Biochemist: A methionine on one of the target's helices has several binder side chains gathered around it. The target is the carboxysome shell and ethanolamine utilization microcompartment protein CcmL/EutN from Psychrobacillus, and the design is a 91-residue minibinder.

Target: MSQAIGMIETIGLVGSIEAADAMIKSANVTLIKQEMIDGGIVTVIVQGDVGAVQAAVEAGQDAAKRVGQLLGAHVIPRPDHSVYDMIEPLDYNKQVESETPPKPLRTKAVKPIEPPSTDS

Starting binder: SAEDKRAITKFVIEALKMVYNINVIEETKRRGGPGAREKIRRAARMYEEARRKALAAFRKIKNPRKKRLAAEMLERLEARMEEAERMPIAQ

Structural biologist: That is target M86. Every structure and binding effect here is computed, not measured.

Biochemist: What do R65W, K66I and R76Q do on binder helix 3?

Structural biologist: R65 has no steady partner, K66 grazes target D85 and M86, and R76 salt-bridges target D80 and hydrogen-bonds to S82. Predicted affinity decreases sharply, with no reliable pose. Glutamine cannot form that bridge, though blame may be shared.

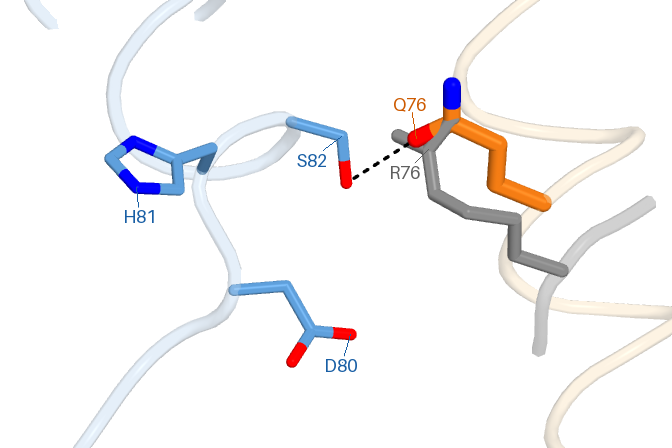
R76Q beside target D80, H81 and S82, with the old side chain gray, the new orange and target residues blue. In every panel, a dashed line is a polar contact in that particular model; a bond that most other predictions lack is treated as absent in the text.

Biochemist: And V12I, on helix 1?

Structural biologist: V12 rests against target M86 and I87. The variant is predicted to bind worse, and its placement is uncertain. Perhaps the extra carbon fits poorly.

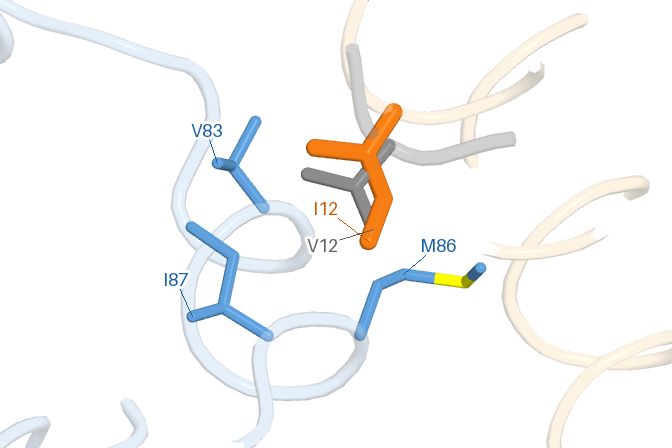
V12I with target V83, M86 and I87.

Biochemist: What about L16F, K17D and R76H?

Structural biologist: L16 nestles among target M7, I76 and V83, while K17 and R76 pair with target E9 and D80. Binding is far less likely, by the model, and no dependable pose emerges. Aspartate could repel E9, but no substitution is isolated.

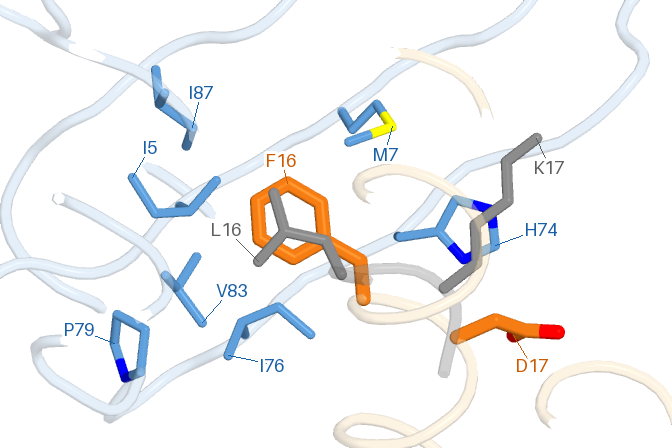
L16F and K17D near target M7, H74 and I76.

Biochemist: I8M, V12I and R76N?

Structural biologist: I8 and V12 both touch target M86, and R76 holds target D80 and S82. Predicted affinity decreases. M8 only brushes M86, I12 trades target I87 for L90, and N76 has no lasting partner; any could contribute.

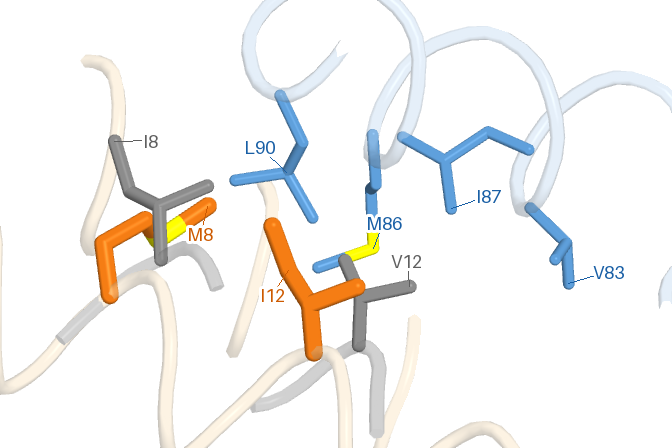
V12I and I8M with target M86, I87 and L90.

Biochemist: K5E reverses a charge.

Structural biologist: K5 just skims target D91. The substitution is predicted to strengthen binding, so this variant becomes the incumbent, the best design so far. E5 makes no steady contact, leaving the gain unexplained.

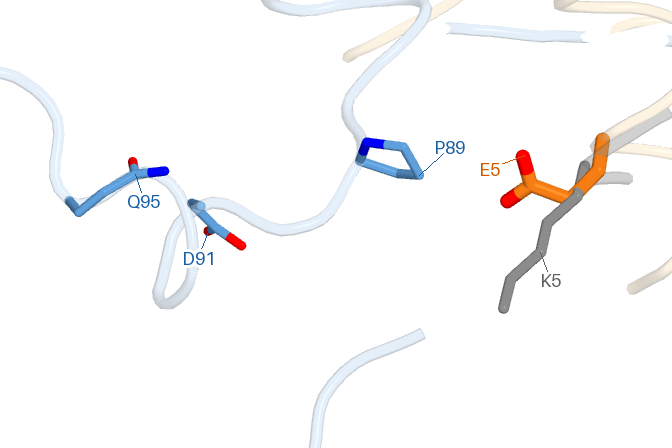
K5E near target P89, D91 and Q95.

Biochemist: Then E5R, V19E and K39R?

Structural biologist: Only V19 has a partner, target I76. Predicted affinity increases greatly, and all three carry forward. E19 keeps I76, adds target P79 and D80, and hydrogen-bonds to the D80 backbone, while neither arginine engages the target steadily. Glutamate reaching that loop is a plausible cause, though it is not tested alone.

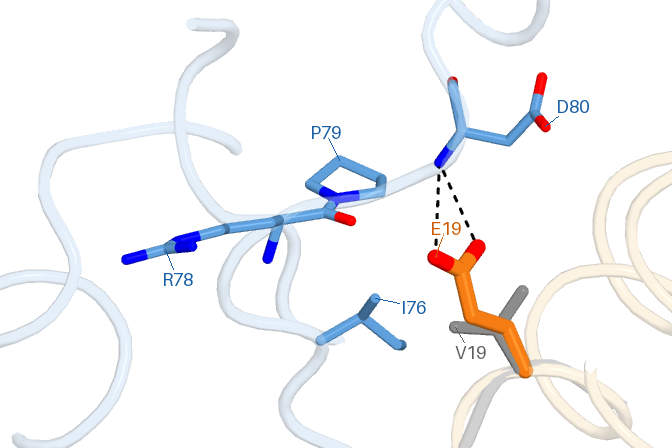
V19E with target I76, P79 and D80.

Biochemist: How do K10R, L16T and R76D fare?

Structural biologist: K10 touches target I37 and pairs with D38; L16 covers target I5, M7, I76 and V83; R76 engages target D80, H81 and S82. The variant is predicted to bind much worse and lacks a trustworthy pose. Threonine may underfill the hydrophobic patch, and aspartate may repel D80.

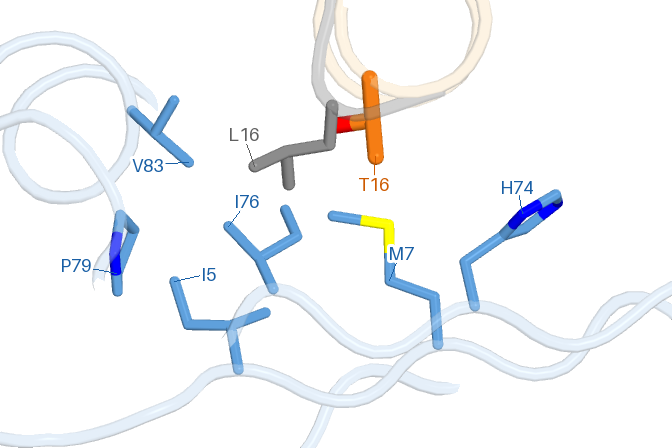
L16T with target I5, M7, I76 and V83.

Biochemist: I13F introduces a ring.

Structural biologist: I13 sits on target strand residues M7, I37, T43 and I45. Predicted affinity decreases. F13 leaves M7 for target K33 and E35, and binder K10 loses its bridge to D38, suggesting that the ring shifts the helix.

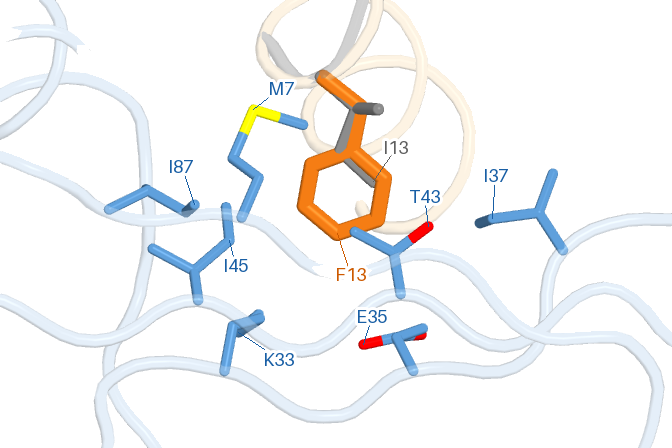
I13F with target M7, K33, E35 and I37, the old binder laid onto the new pose.

Biochemist: K17G, L69M and R76I?

Structural biologist: K17 meets target E9 and H74, L69 lies against target D85 and M86, and R76 bridges to target D80. Binding is predicted to weaken greatly, with no convincing pose. Removing both bridging charges could explain it, and glycine also tends to loosen helices.

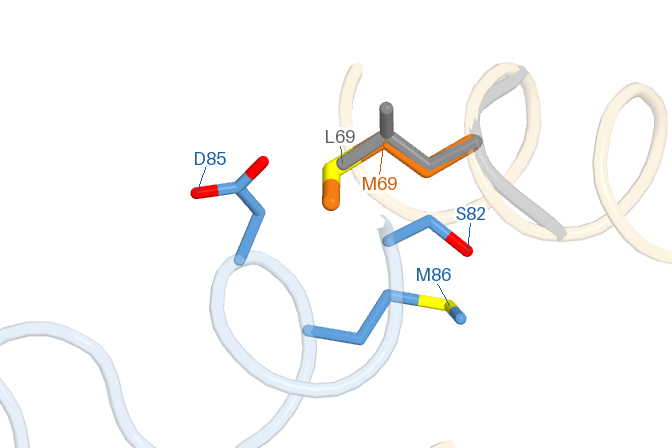
L69M near target S82, D85 and M86, the variant laid onto the earlier design's pose.

Biochemist: R65A trims a long side chain.

Structural biologist: R65 only grazes target D85. Predicted affinity is essentially unchanged, and the incumbent stays. A65 has no stable contact, so that light touch appears dispensable.

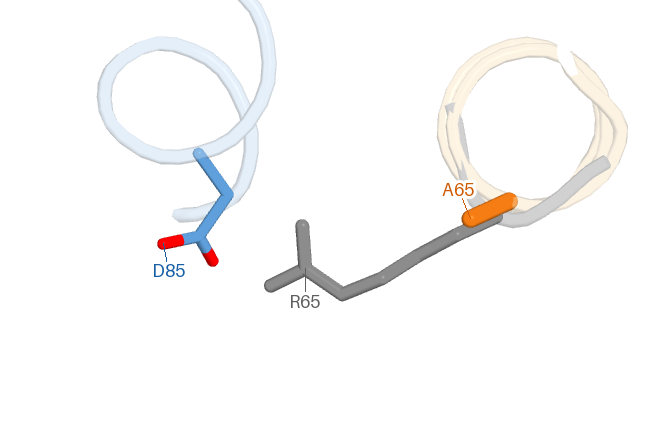
R65A beside target D85.

Biochemist: What of E19Q, Y20R and R76N?

Structural biologist: E19 grips the target loop at P79 and D80, Y20 leans on target H74, and R76 pairs with D80. The model makes binding much less likely. Q19 hydrogen-bonds to the target backbone at R78 and D80, R20 merely brushes target V75, and N76 hydrogen-bonds to D80. Those bonds apparently cannot offset the lost ring contact and salt bridge.

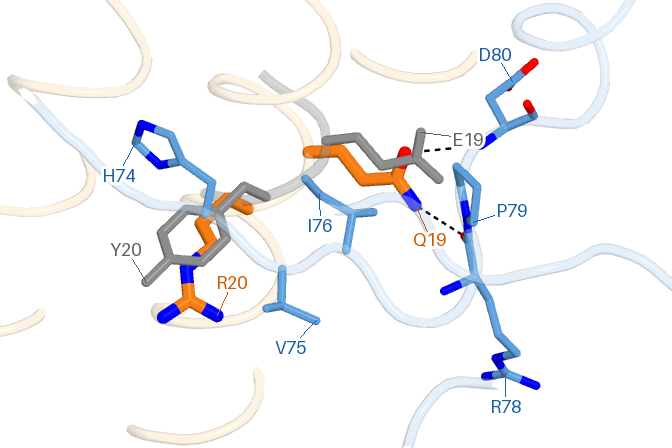
E19Q and Y20R with target H74, V75, R78 and D80.

Biochemist: And I13M?

Structural biologist: I13 spans target M7, I37, T43 and I45. The variant is predicted to bind worse. M13 gains target E9 but drops T43 and I45, and binder K10 again loses its bridge. Isoleucine's compact, branched shape probably fits better than either replacement.

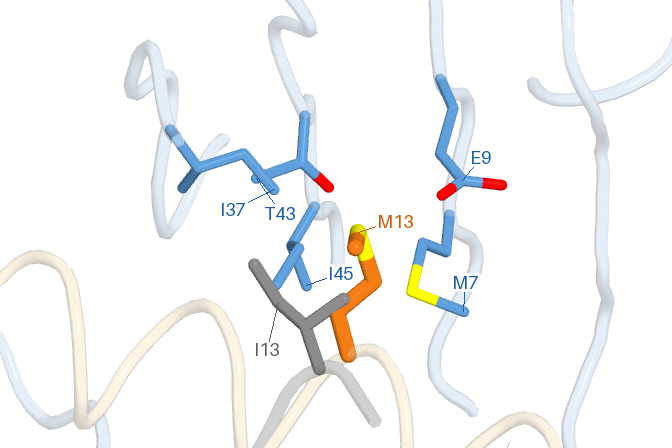
I13M with target M7, E9, T43 and I45.

Biochemist: R5P, E19Q and R76M?

Structural biologist: R5 has no steady partner, while E19 and R76 both engage target D80. Predicted affinity decreases steeply. P5 remains unengaged and Q19 still bonds to the loop backbone, but M76 hardly reaches D80. The missing bridge is a suspect, as is proline in a helix.

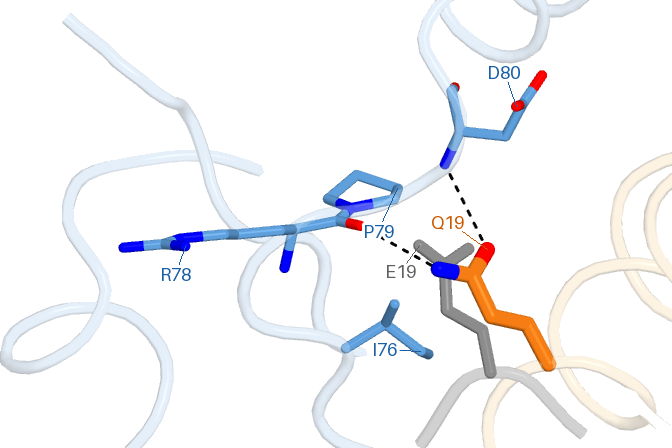
E19Q with target I76, R78, P79 and D80.

Biochemist: F11Y, E19G and Y20L?

Structural biologist: Their original residues touch target M86, the P79 loop and H74, respectively. These substitutions are predicted to weaken binding greatly. Y11 and L20 retain their partners, whereas G19 loses all steady contact. That points toward position 19 without isolating it.

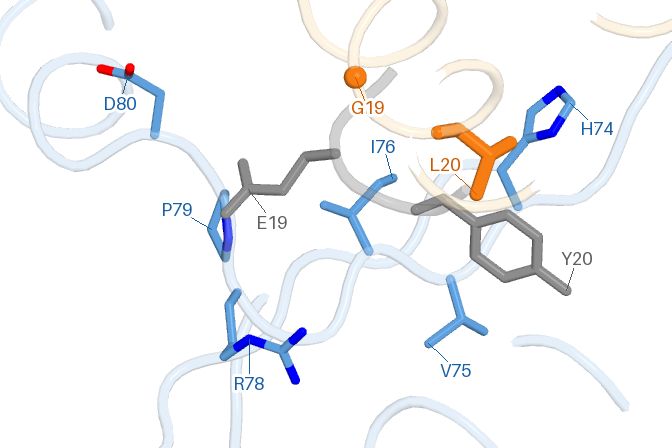
Y20L and E19G with target H74, I76, P79 and D80.

Biochemist: What does R76Y do alone?

Structural biologist: R76 bridges to target D80, touches H81 and hydrogen-bonds to S82. The variant is predicted to bind far worse. Y76 simply lies against D80, and binder E19 no longer nestles against that residue. Arginine's charge and hydrogen bonding likely matter, consistent with every earlier replacement.

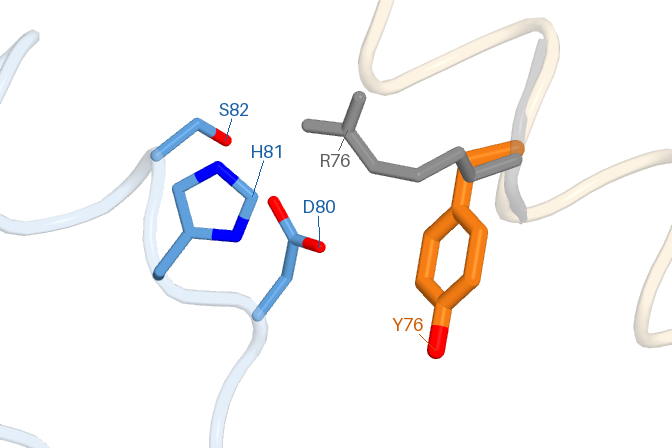
R76Y with target D80, H81 and S82.

Biochemist: K10M, E14H and L69V?

Structural biologist: K10 contacts target I37 and D38, E14 has no regular partner, and L69 meets target D85 and M86. Predicted affinity holds about level, so the incumbent stands. M10 keeps I37, H14 stays free, and V69 touches target S82 and M86. The D38 bridge goes, but one between binder R6 and target E35 may compensate.

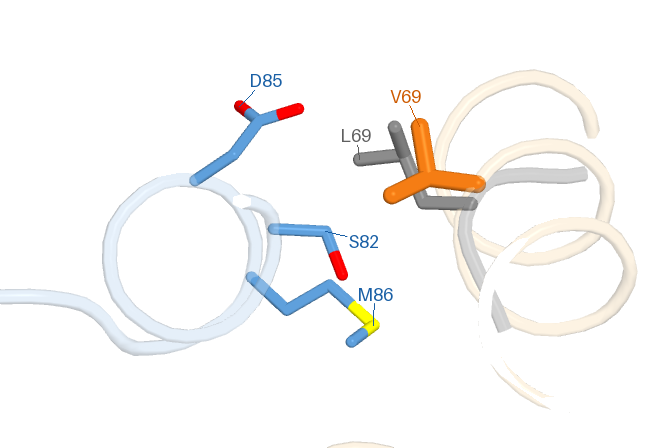
L69V with target S82, D85 and M86.

Biochemist: V12I, K17R and Y20F are all conservative.

Structural biologist: V12 touches target V83, M86 and I87; K17 pairs with target E9 and, like Y20, touches H74. Binding becomes less likely, by the model. I12 loses V83, R17 keeps only E9, and F20 retains H74. Given its earlier showing alone, V12I may be enough to explain this.

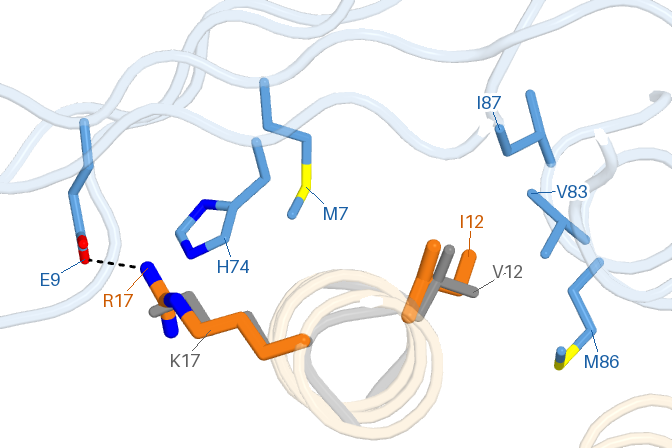
V12I and K17R with target E9, H74, V83 and M86.

Biochemist: And T9K?

Structural biologist: T9 rests on target E35. Predicted affinity decreases. K9 forms a salt bridge with E35 but comes close to positively charged target K33, and binder V12, I13 and K66 each lose contact with part of the target. Repulsion and bulk probably outweigh the new bridge.

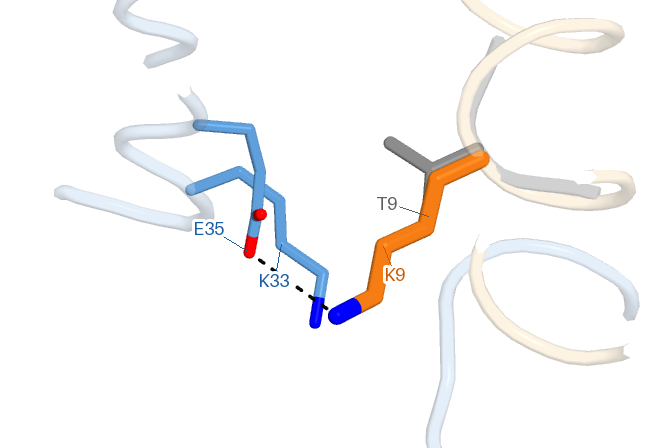
T9K with target K33 and E35.

Biochemist: Which design is best overall?

Structural biologist: The incumbent, carrying K5R, V19E and K39R relative to the start. It is predicted to bind far better, with a confidently modelled interface.

Final binder: SAEDRRAITKFVIEALKMEYNINVIEETKRRGGPGARERIRRAARMYEEARRKALAAFRKIKNPRKKRLAAEMLERLEARMEEAERMPIAQ

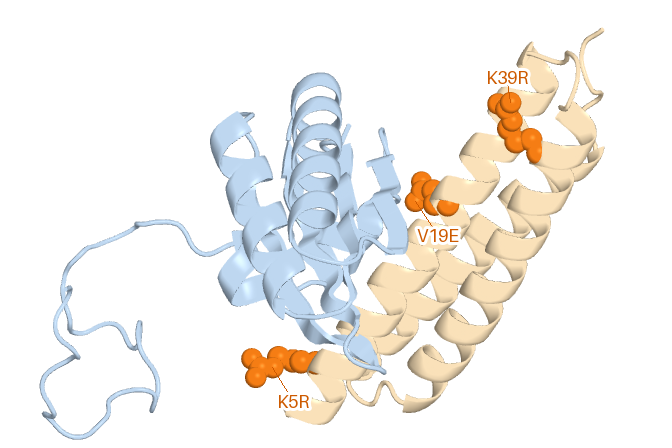
The final complex, target pale blue and binder pale orange, with side chains that differ from the start as orange spheres.

Biochemist: So what does this target want?

Structural biologist: The predictions favor a closely fitted hydrophobic center on binder helix 1: valine at 12 against target V83, M86 and I87, isoleucine at 13 on the strands around target M7, and probably leucine at 16 beside target I76. Binder I8, F11 and L69 also surround target M86.

At the edges, they favor arginine at 76 for target D80 and S82, with the clearest evidence. Glutamate at 19 for the D80 backbone, a positive charge at 17 for target E9 and a ring at 20 for target H74 are supported only by combined substitutions. Binder positions 10, 14, 65 and 69 seem more forgiving. The predictions argue against replacing R76, putting larger or longer side chains at 12 or 13, and placing lysine at 9 beside target K33.